# Substitutions in an antibody Fv against the cyclase AcmA

The site on aklanonic acid methyl ester cyclase AcmA, from Streptomyces galilaeus, posed a problem of mixed chemistry. Its strands carried arginines and glutamates among tryptophans and aliphatic side chains, so a binder had to cover hydrophobic surface without burying unpaired charges. All structures and binding effects described here were computed rather than measured.

Target sequence: MSEQIAAVRRMVEAYNTGKTDDVADYIHPEYMNPGTLEFTSLRGPELFAINVAWVKKTFSEEARLEEVGIEERADWVRARLVLYGRHVGEMVGMAPTGRLFSGEQIHLLHFVDGKIHHHRDWPDYQGTYRQLGEPWPETEHRRP

Starting Fv: VH: EVTLKESGPALVKPTQTLTLTCTFSGFDLDSFFVDVGWIRQPPGKALEWLANILSEVMKLYNPSLKNRLTISKDTSKNQVVLTMTNMDPVDTATYYCARIEFEEAEVWGQGTMVTVSS VL: DIQMTQSPSSLSASVGDRVTITCLASEDIDNWLAWYQQKPGKAPKLLIYAASSLYSGVPSRFSGSGSGTDYTLTISSLQPEDFATYYCQQTLSYPWTFGGGTKVEIK

Numbering runs sequentially along each chain. Binder residues are marked VH or VL, and unmarked residues belong to the target. Each candidate was made from, and compared with, the best design so far, called the template.

## VL L92F

With VL L92F in CDR-L3, predicted affinity was about the same. The leucine had rested against P34 and L37, whereas the phenylalanine lay against H118. Its backbone hydrogen bond to R120 survived. VH contacts formed with R143 and P144, but VH E103 lost its salt bridge to R120, so gains and losses may have cancelled. The starting design remained the template.

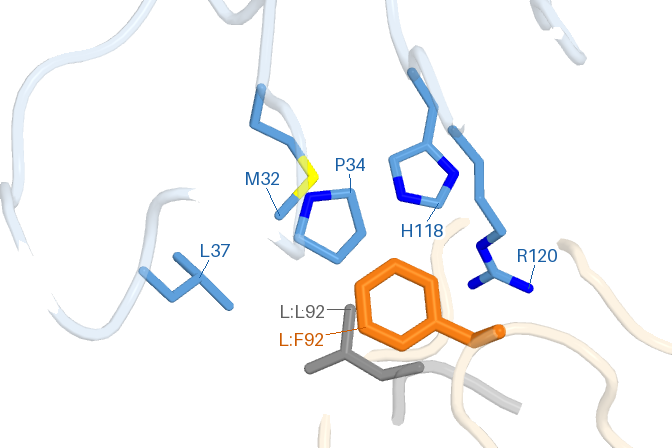
VL L92F near P34, L37, H118 and R120, with the old side chain gray, the new one orange and target residues blue. The close-ups each come from a single predicted structure, whose polar contacts are dashed; the description keeps to bonds found in a majority of the models.

## VH L54Q, VH E103R and VL W32T

The combination of VH L54Q, VH E103R and VL W32T underperformed in silico and was dropped. VH Q54 traded hydrophobic contact with I106 and W122 for a hydrogen bond to R80. VH R103 lacked the glutamate's salt bridge to R120, and VL T32 gave up the tryptophan's hold on P34, H118 and R120. Both met W76 in a shifted pose. Repulsion between VH R103 and R120 was a plausible cause, though no substitution was isolated.

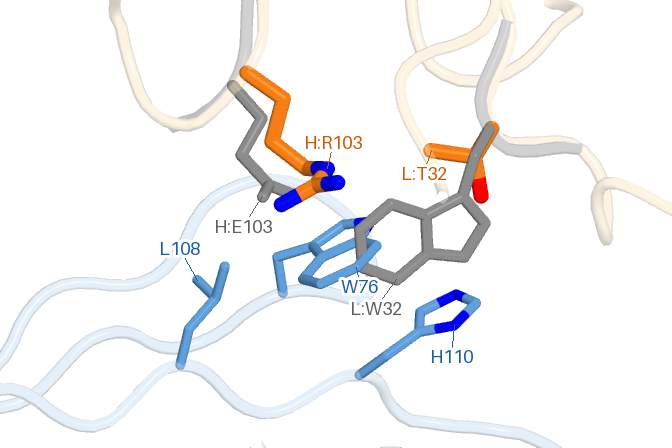
VL W32T and VH E103R with W76, L108 and H110, the old binder overlaid on the new pose.

## VH E101S and VL W32D

Pairing VH E101S with VL W32D left the prediction roughly level, and the template was kept. VH S101 made a hydrogen bond to R73 in place of a salt bridge, and VH E106 also lost its bridge to R73 as the pose moved. VL D32 gave up aromatic packing but kept a hydrogen bond to H118 and paired with R120. The new charge pair may have offset some of the losses.

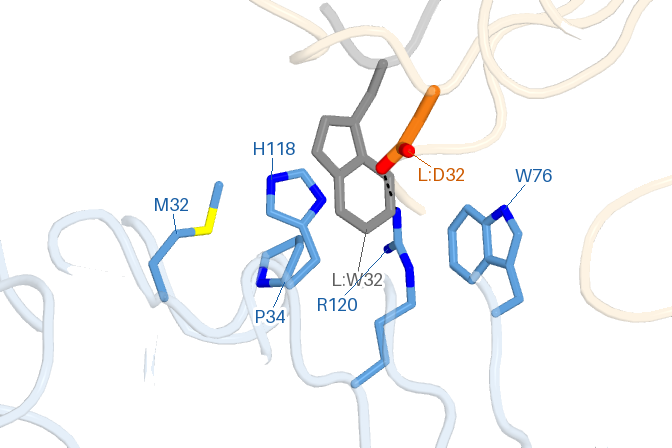
VL W32D beside P34, W76, H118 and R120.

## VH F33W, VH F102I and VL T91Y

The candidate carrying VH F33W, VH F102I and VL T91Y came out far ahead in the prediction and became the template. In CDR-H1, VH F33 had covered G69 to E71 and R78 to R80. In the new pose, VH W33 lay across E71 to R73 and W76 to R78, and hydrogen-bonded to E71. An indole can both pack against long charged side chains and donate to a carboxylate.

Next to it, VH F32 gained a backbone hydrogen bond to R78. VH I102 kept only W76 among the phenylalanine's partners, and VL Y91 preserved the backbone bond to R120. This comparison alone could not divide the credit.

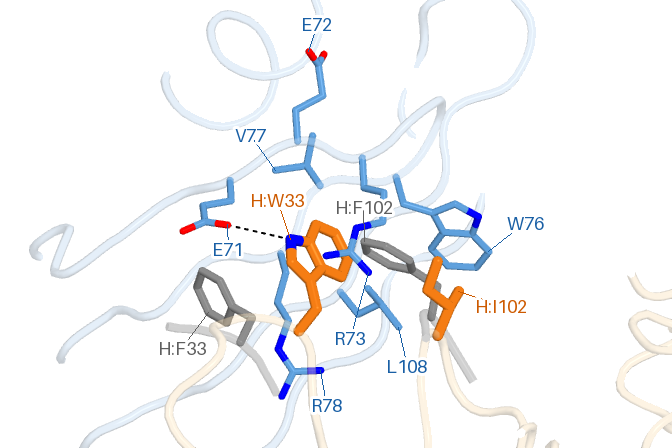
VH F33W and VH F102I against E71, R73, W76, R78 and L108.

## VH W33F, VH M58Q and VH I102G

Together, VH W33F, VH M58Q and VH I102G were predicted to diminish binding, and none was retained. VH F33 touched the same residues as the tryptophan but could not hydrogen-bond to E71. VH Q58 bonded to the backbones of E104 and W122 while packing less widely than methionine, and VH G102 only grazed W76 and L108. Any of these losses could have contributed.

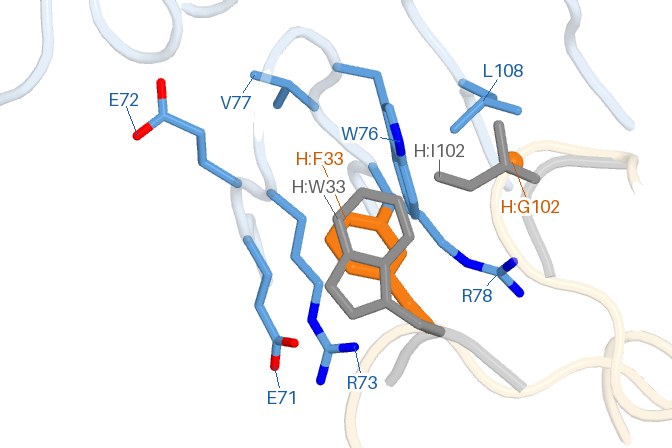
VH W33F and VH I102G with E71, R73, W76, R78 and L108.

## VL Y94W

Predicted affinity was lower with VL Y94W, so the template stood. The CDR-L3 tyrosine had only brushed R120 and W122, while the tryptophan hydrogen-bonded to the backbone of H141. Elsewhere, VH E103 lost contact with W122 and VL W32 with P34. The added bond to a loop apparently did not repay that lost packing.

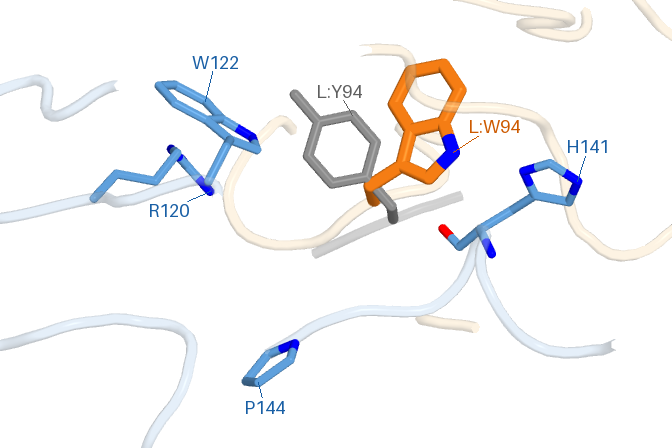
VL Y94W among R120, W122, H141 and P144.

## VL L92Y

VL L92Y came out far behind in the prediction and was discarded. The tyrosine kept the backbone bond to R120 but left P34 and L37 for M32 and H118. The pose shifted, and VH F32 lost its packing against I70, E71 and R78. The larger, more polar side chain may have fitted the helical patch poorly enough to disturb the VH side too.

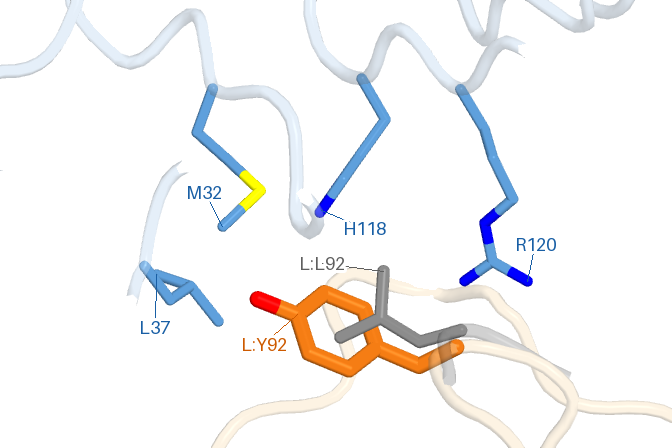
VL L92Y with M32, L37, H118 and R120, the old binder overlaid on the new pose.

## VH W33F

On its own, the reversion VH W33F underperformed in silico, and tryptophan stayed. Phenylalanine covered the same stretch of both strands, but the hydrogen bond to E71 disappeared. This single substitution showed that the prediction preferred tryptophan here, probably for its indole NH and perhaps also for its larger ring system.

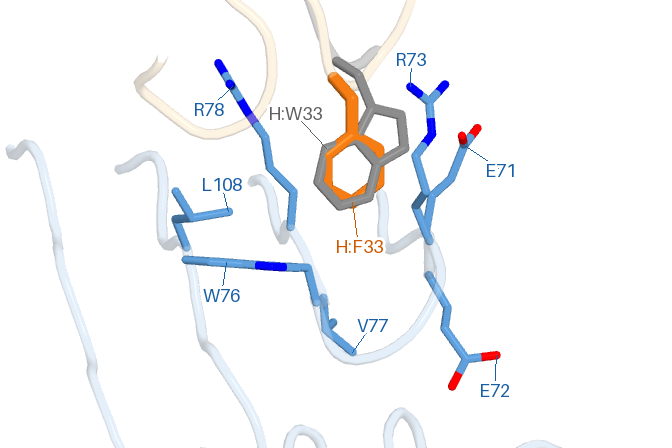
VH W33F facing E71, E72, R73, W76, V77 and R78.

## VH E101D, VH E103W and VL L92Y

With VH E101D, VH E103W and VL L92Y, predicted affinity was far lower, and the template was unchanged. The two glutamates had paired with R73 and R120, respectively, and the leucine had covered P34 and L37. The candidate could not be placed reliably on the target, so no new contacts could explain the result. VL L92Y had already been very costly alone, which left the effect of the other two uncertain.

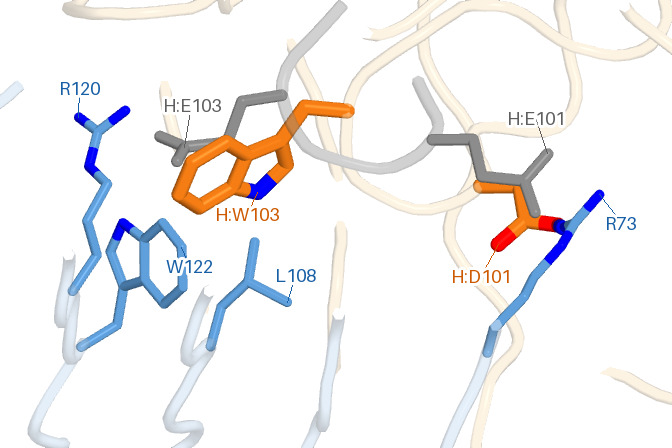
VH E103W and VH E101D with R73, L108, R120 and W122.

## VH F32Y, VH E103M and VL W32L

The set of VH F32Y, VH E103M and VL W32L was predicted to diminish binding greatly and was not carried forward. Its binding geometry was too uncertain to interpret. In the template, VH F32 had spanned G69 to E71 and R78 to R80, VH E103 had paired with R120, and VL W32 had covered P34, H118 and R120. Methionine could not supply that charge pair, but either aromatic replacement might also have mattered.

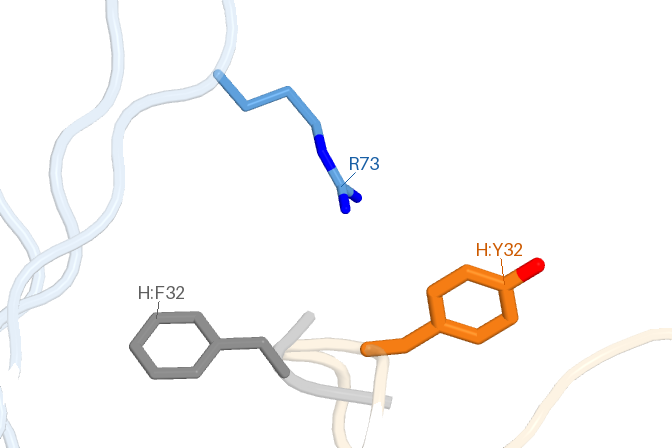
VH F32Y with R73, the old binder overlaid on the new pose.

## VL L92F

Tried on the current template, VL L92F came out behind in the prediction, and leucine was retained. The phenylalanine kept P34, L37 and the backbone bond to R120, and added M32, so its own contacts did not explain the drop. Small displacements may have done so, since VL W32 lost P34, VH F32 lost A79 and VH M58 lost P123. A substitution that had been neutral in the starting design thus carried a cost in this one.

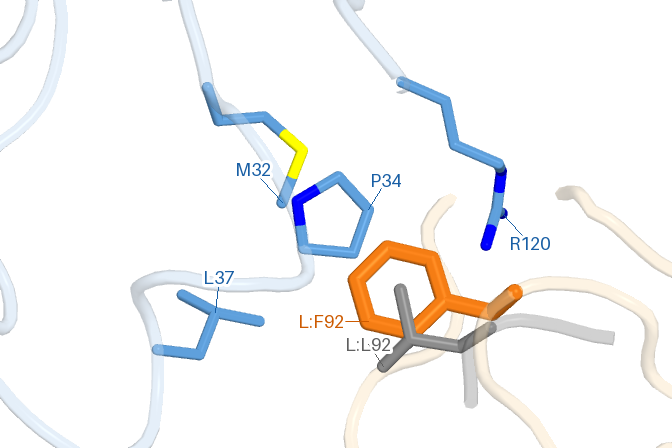
VL L92F beside M32, P34, L37 and R120.

## VH V57K

VH V57K in CDR-H2 was predicted to boost binding and entered the template. Valine had touched only D124. Lysine kept that contact and reached E104, forming a salt bridge. A long, positively charged side chain probably suited this acidic pair, adding an interaction without displacing others.

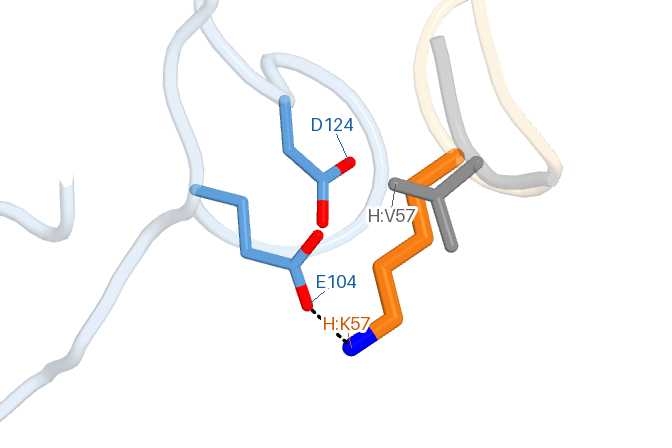
VH V57K with E104 and D124.

## VH M58I and VL S93L

The candidate with VH M58I and VL S93L slightly outperformed the template in silico and replaced it. VH I58 met the same residues as methionine, E104 to I106 and W122 to D124. VL L93 reached P34, where serine had made no lasting contact, although VL W32 let go of P34 and R120. The small gain could have come from the new hydrophobic contact, the less flexible isoleucine, or both.

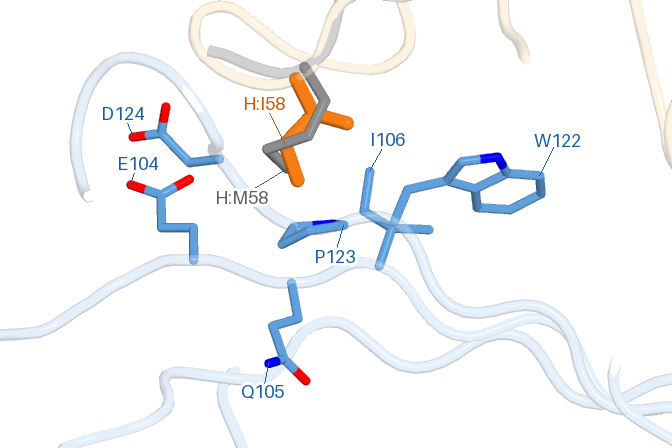
VH M58I against E104, Q105, I106, W122, P123 and D124.

## VH K57T, VL Y91N and VL L92F

Predicted affinity hardly moved with VH K57T, VL Y91N and VL L92F, so the template was kept. VH T57 replaced the salt bridge to E104 with a hydrogen bond, and VH S55 added another to the same glutamate. VL N91 lost the backbone bond to R120, while VL F92 added M32 to the leucine's contacts. The bonds to E104 may have compensated for the lysine, but the contacts did not fully explain the tie.

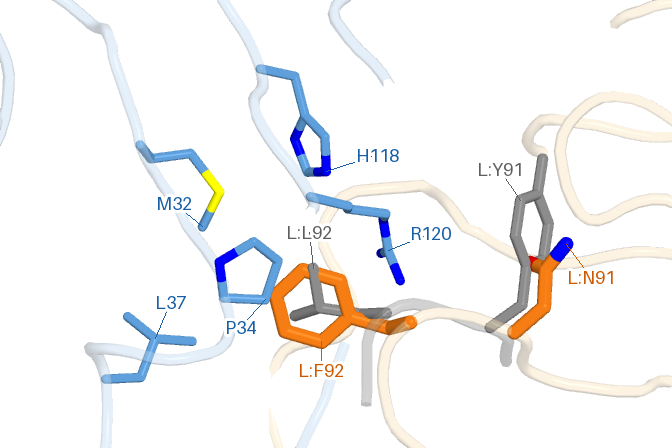
VL L92F and VL Y91N with M32, P34, L37, H118 and R120.

## The final design

The best design combined VH F33W, VH V57K, VH M58I, VH F102I, VL T91Y and VL S93L. It came out far ahead of the starting Fv in the prediction, with a confidently modelled interface.

Final Fv: VH: EVTLKESGPALVKPTQTLTLTCTFSGFDLDSFWVDVGWIRQPPGKALEWLANILSEKIKLYNPSLKNRLTISKDTSKNQVVLTMTNMDPVDTATYYCARIEIEEAEVWGQGTMVTVSS VL: DIQMTQSPSSLSASVGDRVTITCLASEDIDNWLAWYQQKPGKAPKLLIYAASSLYSGVPSRFSGSGSGTDYTLTISSLQPEDFATYYCQQYLLYPWTFGGGTKVEIK

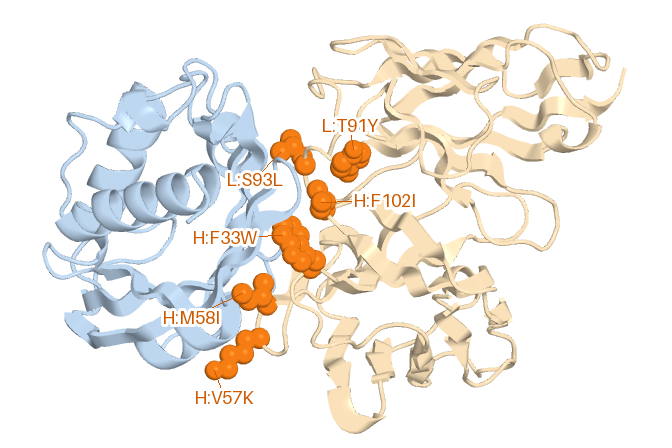
The whole final complex, with the target pale blue, the binder pale orange and side chains that differ from the start as orange spheres.

## What the predictions favored

On the strands spanning G69 to R80, the predictions favored aromatic cover from VH F32 and VH W33, with tryptophan donating a hydrogen bond to E71. Around I106 and W122, the best design used aliphatic side chains at VH 54, VH 58 and VH 60. At VH 57, a side chain able to bond to E104 was favored, with lysine the best supported. VH I102 and VL W32 covered W76, and leucines at VL 92 and VL 93 met the helical patch around P34.

Acidic residues answered the arginines: VH D35 paired with R78, VH E101 with R73 and VH E103 with R120, which also bonded to the backbones of VL 91 and VL 92. Every candidate that replaced VH E103 fell behind, though always with other substitutions present, whereas VH E101S was tolerated in one combination.

The substitutions to avoid on the improved template were VH W33F, VL Y94W and a lone aromatic replacement of VL L92, especially tyrosine. Overall, the predictions favored side chains that combined packing with a polar bond to a nearby target charge, while leaving the rest of the interface well seated.